Researcher: The target is a DUF1232 domain-containing protein from unclassified Deltaproteobacteria: MSESIVPHISPMTRFVFQHHFERGERPRSELLAGLERWRRQLAEVKRTREFFDAQLAERLLRAAGCLLEELGRANLSAHQRDAISAAILYLVDDDDGEPDFESLIGLDDDAEVMQAVARFVGLDEVAGFFD

The starting nanobody, numbered sequentially like the target, is: QVQLQESGGGLVQAGGSLRLSCAASGNLSSFSFAGWYRQAPGKEREFVASITSGGNTLYADSVKGRFTISRDNAKNTVYLQMNSLKPEDTAVYYCAVGKSITKNFLKRPDYWGQGTQVTVSS

A model of the two together, with the target as the first chain:
């Protein structure tokens, strides 16, 4: 199923995305809490790490916010809703609730997932954040 | 709490096959994934294969197409079928399970077995 949603990601990234996709759409409050935790981690990393790609991280945060707002639309399919939830969960890495600062170094996989999901749900403007 | 016991290792000629088994003392279904890792002498432990509770699989590039991971929930057991074995596959093979599938899940299984030796001679 994830091959049609995120067709050009690595096997390991697909394995993790598929796990979150199979959880189904998570409550908005859970997704928002995860994004807020990730935002705080980003602020801390920006203060303490000189060679962090803050621009890509900010684009990811913005894209995730746009996708979260899209969940309020009545015209999304169940798979589109599940994909949004999975993209956000992949970004915030919240399976255990602990921050993973190592994931903030390798954001290229996050950008590939976010762009692919944005395309899958028809948000070409959001997908364009990562061109 | 779970204990993992590997079996099925041994000496085999190149081109041969082995099937490893990993019996779990607890409920294997309570974990999000099970996997196999290996460690050759003087090398770091490396990922070999993983399977989720939903049946999705992941393989290291070096074993893809030759190895197959599977699970039998009724027997509480994870298997690794190893075909077309090469001397480079010589290692101690470890079974592992974990509850979290994060971006770093390959580095953070929760429980490990004691290992079983696989030796592939030319």
């Amino acid at each position: 199923m994830s091959e049609s949603i995120v067709p050009h990601i690595s096997p390991m990234t697909r394995f993790v995305f598929q796990h979150h996709f199979e959880r189904g759409e998570r409550p908005r409050s859970e997704l928002l809490a995860g994004l807020e935790r990730w935002r705080r981690q980003l602020a801390e990393v920006k203060r303490t790490r000189e060679f962090f790609d803050a621009q890509l991280a900010e684009r990811l945060l913005r894209a995730a916010g746009c996708l979260l707002e899209e969940l309020g639309r009545a015209n999304l399919s169940a798979h589109q809703r599940d994909a949004i939830s999975a993209a956000i969960l992949y970004l915030v890495d919240d399976d255990d609730g602990e921050p993973d600062f190592e994931s903030l170094i390798g954001l290229d996989d996050d950008a590939e997932v976010m762009q692919a999901v944005a395309r899958f749900v028809g948000l070409d403007e959001v997908a364009g954040f990562f061109d | 709490q779970v204990q993992l016991q590997e079996s099925g290792g041994g000496l085999v000629q190149a081109g041969g096959s082995l099937r490893l088994s990993c019996a779990a003392s607890g409920n294997l279904s309570s974990f999000s994934f099970a996997g196999w890792y290996r460690q050759a002498p003087g090398k770091e432990r490396e990922f070999v294969a993983s399977i989720t509770s939903g049946g999705n699989t992941l393989y290291a590039d070096s074993v893809k197409g030759r190895f197959t991971i599977s699970r039998d929930n009724a027997k509480n057991t994870v298997y690794l079928q190893m075909n077309s074995l090469k001397p480079e596959d010589t290692a101690v093979y470890y079974c592992a399970v974990g509850k979290s599938i994060t971006k770093n899940f390959l580095k953070r299984p929760d429980y490990w077995g004691q290992g079983t030796q696989v030796t592939v001679s030319s």

Modeller: Every structure and outcome here is computed, not measured.

Researcher: The first mutant combines L58I, I101V, N104Y and L106Y. What do the original residues touch?

Modeller: On the target, L58 rests against P11, M12 and F15, I101 against F15, V16 and H19. I101's backbone hydrogen-bonds to target D95, N104 bonds to target D100, and L106 grazes M12. The mutant is predicted to be damaging. The binder shifts: I58 keeps only M12, V101 only H19, Y104 moves against target D94, P99 and S103, and Y106 makes no lasting contact. Poorer coverage of F15 may contribute.

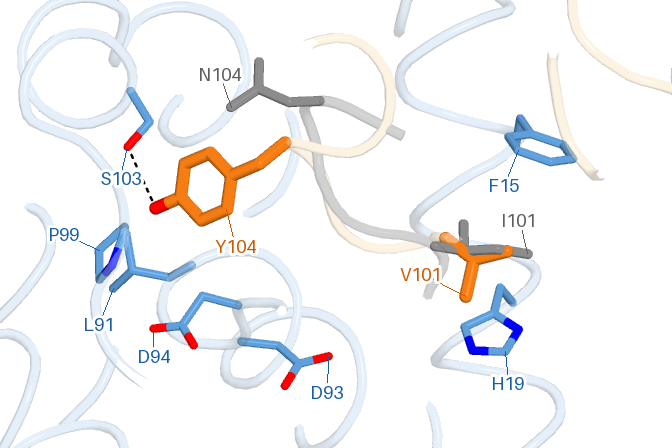
Binder mutations N104Y and I101V near target F15, H19, D94 and P99, with old side chains gray, new ones orange and target residues blue. Only one of the repeated predictions is pictured each time, with dashes for its possible hydrogen bonds; a bond that most other predictions lack is treated as absent in the text.

Researcher: What about K107E, which reverses a charge?

Modeller: K107 only brushes target E102. The mutation is predicted to be tolerated, without benefit, so the starting design remains the baseline. E107 has no steady contact, and the binder's N104 loses its bond to target D100. The lysine seems too peripheral to matter much.

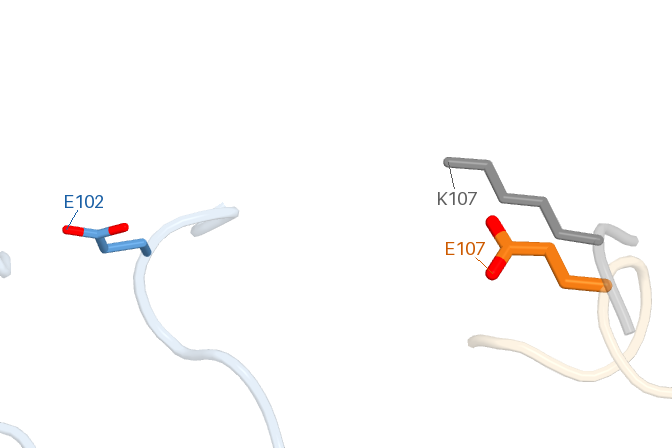
K107E beside target E102.

Researcher: And G54S, in CDR2?

Modeller: G54 has no steady contact with the target. This mutant is superior by the score and becomes the baseline. S54 hydrogen-bonds to target E22, as the binder's N56 already does. The gain could come from that contact, or from replacing a flexible glycine with a small side chain.

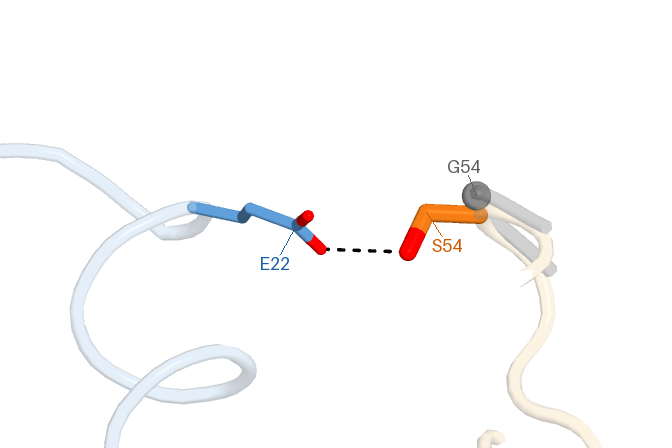
G54S beside target E22.

Researcher: What does S32A do in CDR1?

Modeller: S32 lightly touches target H19 and D95. The score is essentially level, and the baseline stays. A32 still grazes H19, while the binder's S100 and K107 pick up target D95 and E102, respectively. The serine hydroxyl appears dispensable.

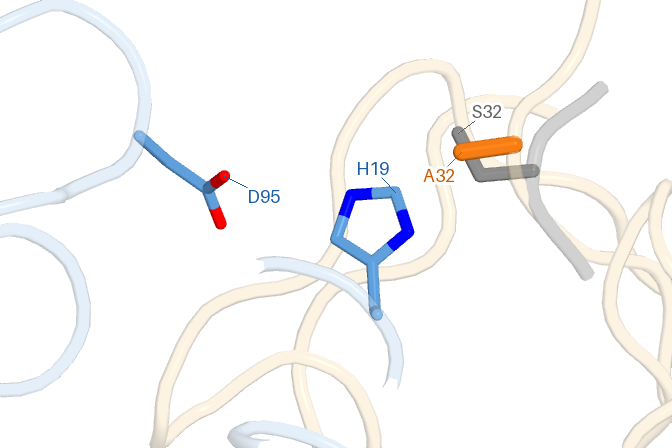
S32A near target H19 and D95.

Researcher: Suppose S54G comes with S100I and L106P.

Modeller: S54 bonds to target E22, S100 skims D95 and D96, and L106 lies against M12. The combination is inferior by the score. G54 loses E22, while I100 and P106 keep much the same contacts. The binder's F105 leaves target V16, though K107 and R108 gain salt bridges. Undoing the helpful serine is a plausible cause, but is not isolated here.

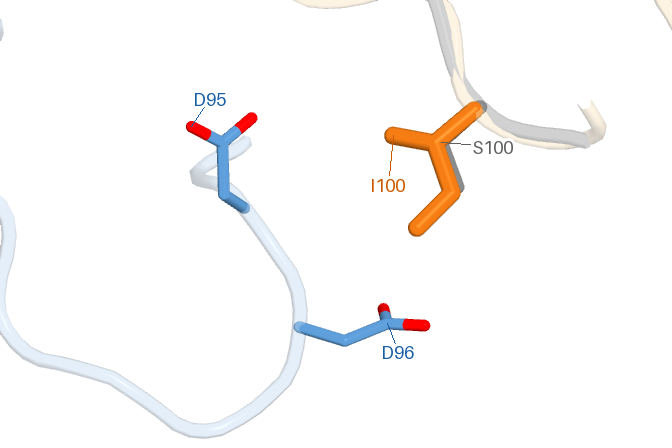
S100I near target D95 and D96.

Researcher: How about N56W, L58Y, K103N and R108K?

Modeller: N56 bonds to target E22, L58 covers P11, M12 and F15, and R108 has no steady partner. The binder's K103 lies against target Y90, D93 and S103, hydrogen-bonds with Y90 and D93, and forms a salt bridge with D110. The mutant is predicted to be severely damaging. No reliable pose emerges, so explanations are tentative: asparagine lacks lysine's reach and charge, and the new aromatic rings may crowd CDR2.

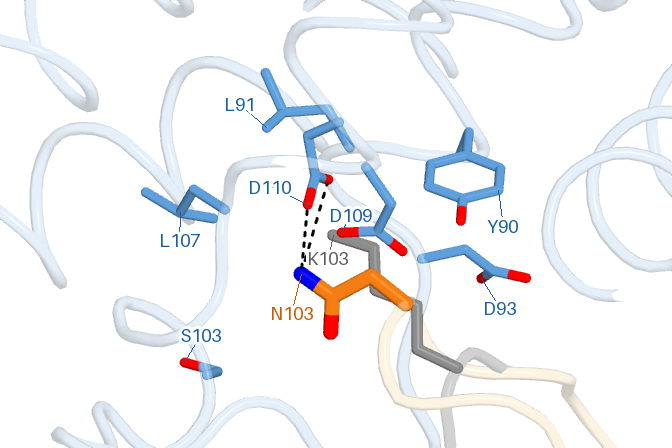
K103N among target Y90, L91, D93, S103 and D110.

Researcher: Take S32D, S100H and R108N together.

Modeller: S32 grazes target H19 and D95, S100 grazes D95 and D96, and R108 holds nothing steadily. These are predicted to be tolerated, leaving the baseline unchanged. D32 hydrogen-bonds to H19 and rests against it, H100 loses contact, and N108 brushes D95. The new bond may be worth little, or be offset by the other mutations.

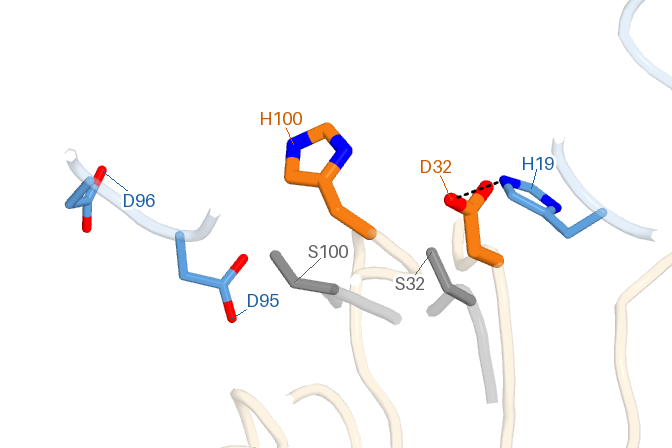
S32D and S100H near target H19, D95 and D96.

Researcher: What happens with S32A, S54G, S100T and F105S?

Modeller: S32 and S100 have those same light contacts, S54 bonds to target E22, and F105 sits against target F15 and V16. By the score, the mutant is inferior. A32 and T100 remain marginal, and G54 lets go of E22. S105 trades the hydrophobic contacts for a backbone bond to D95, while the binder's L106 reaches F15. Losing the ring probably costs nonpolar burial, though the glycine could also explain the decline.

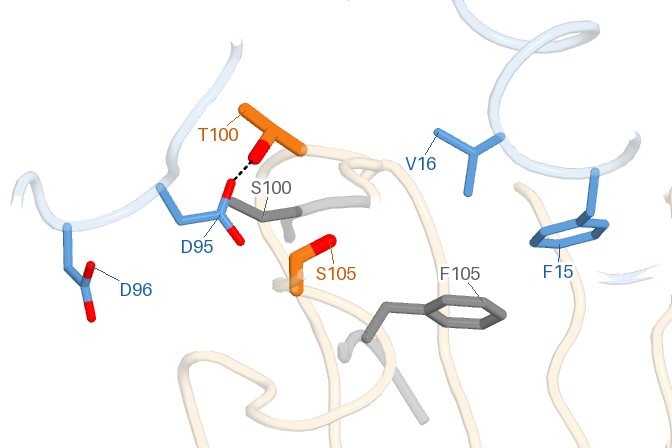
F105S and S100T near target F15, V16, D95 and D96.

Researcher: And N56I, I101Q and N104D?

Modeller: N56 bonds to target E22, and N104 to target D100 and E102. I101 covers F15, V16 and H19, with a backbone bond to D95. This mutant is far inferior by the score. Its placement on the target is uncertain. Each mutation is suspect: isoleucine removes a hydrogen-bond donor, glutamine brings polarity to a greasy patch, and aspartate brings negative charge to an acidic loop.

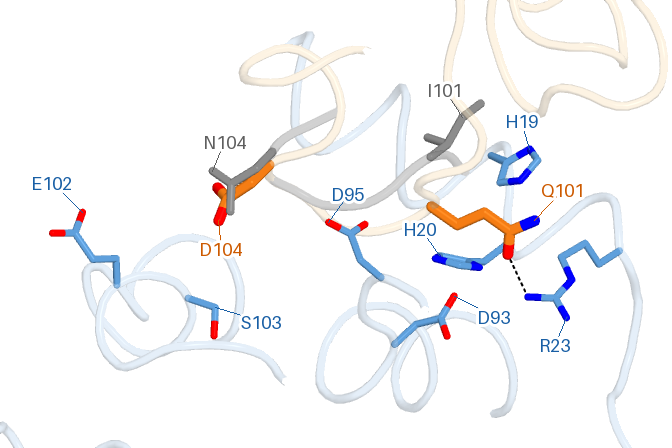
I101Q and N104D near target H19, D93, D95 and E102.

Researcher: Consider S32G, T52N and S54D.

Modeller: S32 brushes target H19 and D95, T52 leans on F15, and S54 bonds to E22. The set is predicted to be strongly damaging. G32 loses contact and N52 stays on F15, but D54 presses against the similarly charged E22. Repulsion is the likeliest explanation, although the other mutations may share the blame.

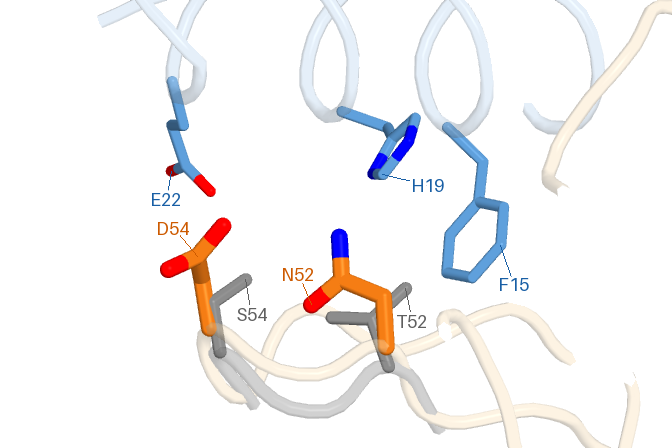
T52N and S54D near target F15, H19 and E22.

Researcher: What of T52S, S54G, S100T and F105W?

Modeller: On the target, T52 meets F15, S54 bonds to E22, S100 skims D95 and D96, and F105 covers F15 and V16. The prediction is that they are damaging together. S52 and T100 preserve the old contacts, G54 only grazes E22, and W105 keeps F15 but loses V16. Tryptophan may fit less well, though the return to glycine again confounds the comparison.

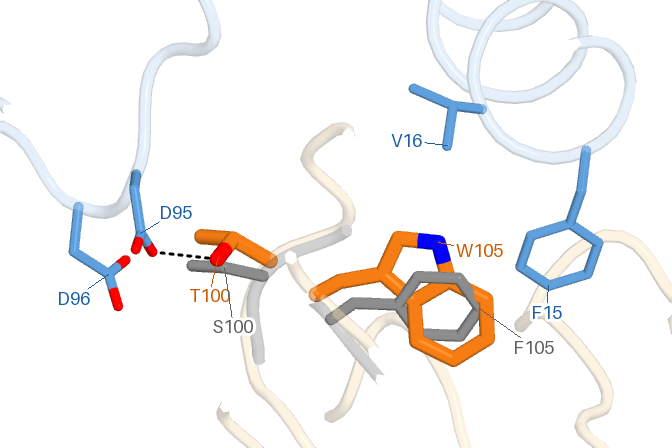
F105W and S100T near target F15, V16, D95 and D96.

Researcher: How do S32E, T52S, S100K and R108N fare?

Modeller: S32 and S100 only skim the target, around H19, D95 and D96. T52 touches F15, and R108 has no steady partner. The mutant is predicted to be advantageous, and all four mutations enter the baseline. E32 rests on H19 and hydrogen-bonds to it. K100 forms a salt bridge with target D93 and bonds to D94's backbone. S52 keeps F15, and N108 stays free. Lysine plausibly suits this acidic loop, but the credit cannot be divided here.

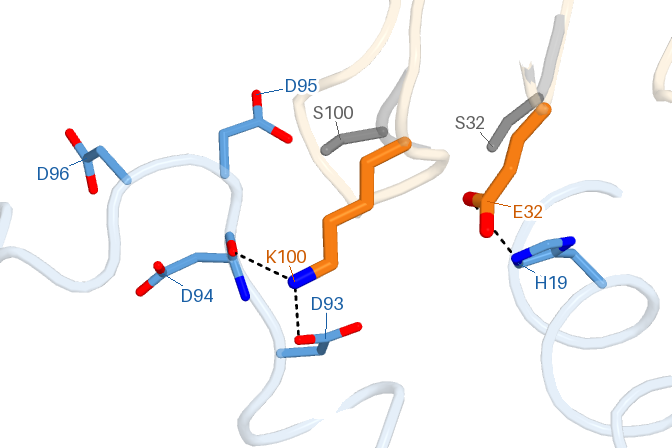
S100K and S32E near target H19, D93, D94 and D95.

Researcher: What about S54A alone?

Modeller: S54 hydrogen-bonds to target E22. Alanine is predicted to be tolerated, with no clear gain, so the baseline keeps serine. A54 merely brushes E22. The bond therefore seems unnecessary in this background, and serine's earlier advantage may owe more to having a small, uncharged side chain in place of glycine.

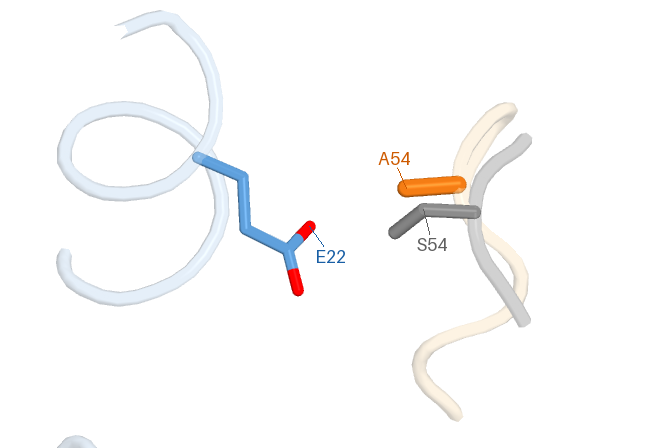
S54A beside target E22.

Researcher: And F33Y, L106P and P109A?

Modeller: Only L106 has a steady contact, with target M12. The mutant is superior by the score and becomes the baseline. P106 keeps M12, while Y33 and A109 stay off the target. Elsewhere, the binder's N104 gains hydrogen bonds to target D95 and D100, and N108 to D95. Moving a proline may reshape CDR3 favorably, but L106P also appeared in an inferior mutant, so it cannot take the credit alone.

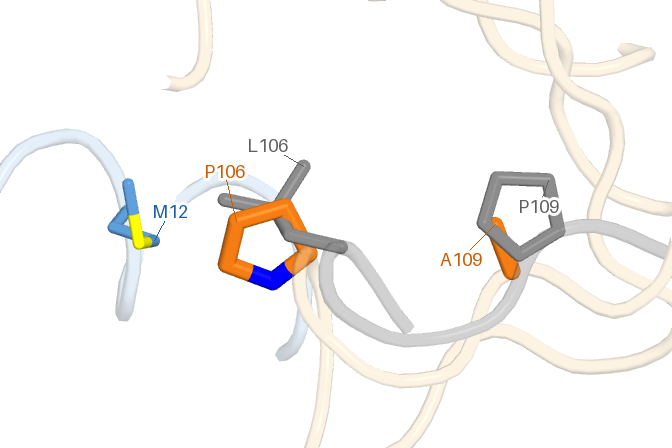
L106P and P109A near target M12.

Researcher: What follows from N56G, N104D and K107E?

Modeller: N56 touches target F15 and bonds to E22, N104 bonds to target D95 and D100, and K107 has no lasting contact. Together they are predicted to be damaging. G56 only grazes F15, D104 puts negative charge beside D95, and E107 stays free. Since K107E was tolerated earlier, the lost asparagine bonds and the repulsion are likelier causes.

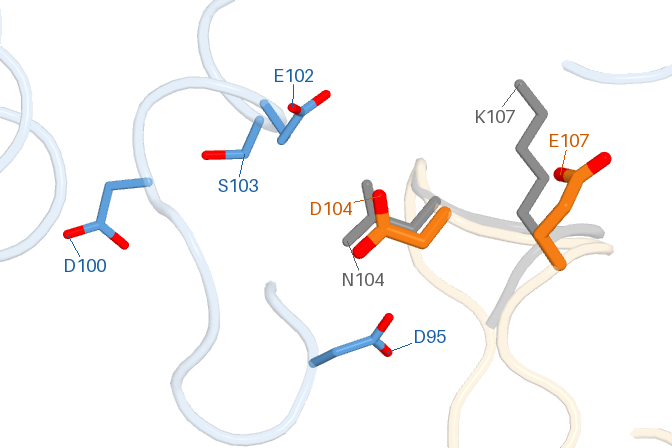
N104D and K107E near target D95, D100 and E102.

Researcher: How about K99Y, K100I, P106I and N108R?

Modeller: K99 has no steady partner, K100 engages target D93 and D94, P106 meets M12, and N108 bonds to D95. The result is inferior by the score. Y99 stays free, I100 only brushes D95, and I106 keeps M12. R108 forms salt bridges with D95 and D96, but the binder's N104 loses its bond to D95. The new charge pairs apparently fail to offset the losses, perhaps chiefly that of K100.

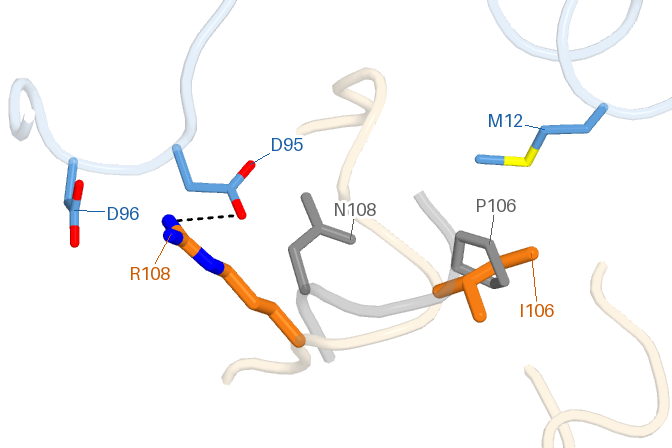
N108R and P106I near target M12, D95 and D96.

Researcher: And K100T by itself?

Modeller: K100 has its salt bridge to target D93 and its bond to D94's backbone. The mutation is predicted to be damaging. T100 hydrogen-bonds to D95 instead. This isolates the lysine's value, and suggests that a short, neutral side chain cannot replace its reach and charge.

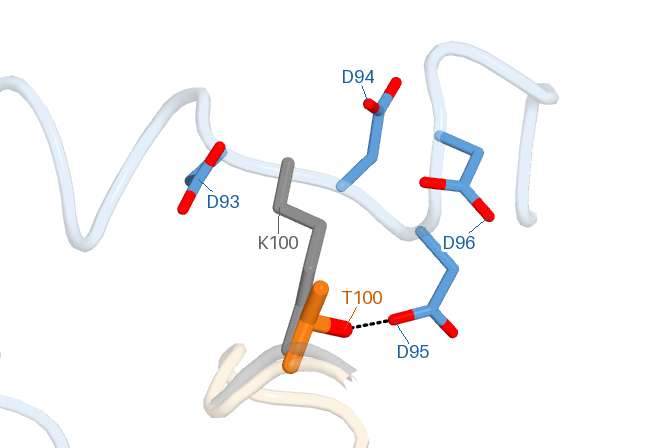
K100T beside target D93, D94, D95 and D96.

Researcher: Which design is best overall?

Modeller: The baseline carrying S32E, F33Y, T52S, G54S, S100K, L106P, R108N and P109A. It is far superior to the start by the score, with a confidently predicted interface, though real binding remains unknown.

Its sequence is: QVQLQESGGGLVQAGGSLRLSCAASGNLSSFEYAGWYRQAPGKEREFVASISSSGNTLYADSVKGRFTISRDNAKNTVYLQMNSLKPEDTAVYYCAVGKKITKNFPKNADYWGQGTQVTVSS

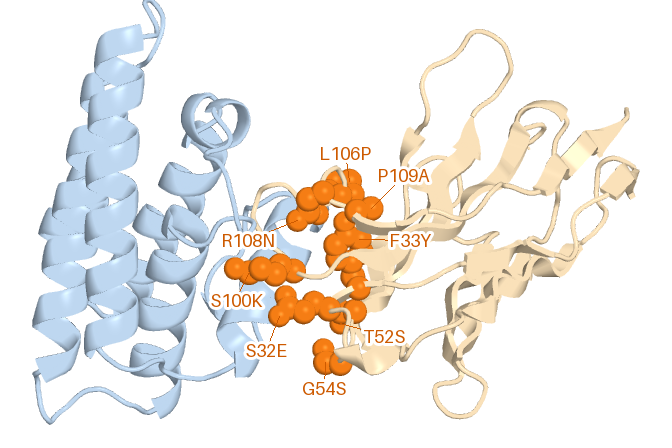
The final complex, with the target pale blue, the binder pale orange and side chains that differ from the start as orange spheres.

Researcher: What does this target want from a binder?

Modeller: The predictions favor nonpolar cover for the target's helical patch of P11, M12, F15 and V16, supplied by binder L58, I101, F105 and P106. Facing the acidic loop and its surroundings, they favor positive charges and hydrogen-bond donors: binder K100 at target D93, K103 at D110, and N104 and N108 at D95. Near target E22, they favor serine or alanine at binder position 54, alongside N56. Binder E32 pairs with target H19, though its separate value is unproven.

They disfavor glycine at binder position 54 and threonine at 100. With less certainty, because these mutations came in groups, they also argue against acidic residues at 54 or 104, shortening K103, and reshaping the hydrophobic side chains at 58, 101 and 105.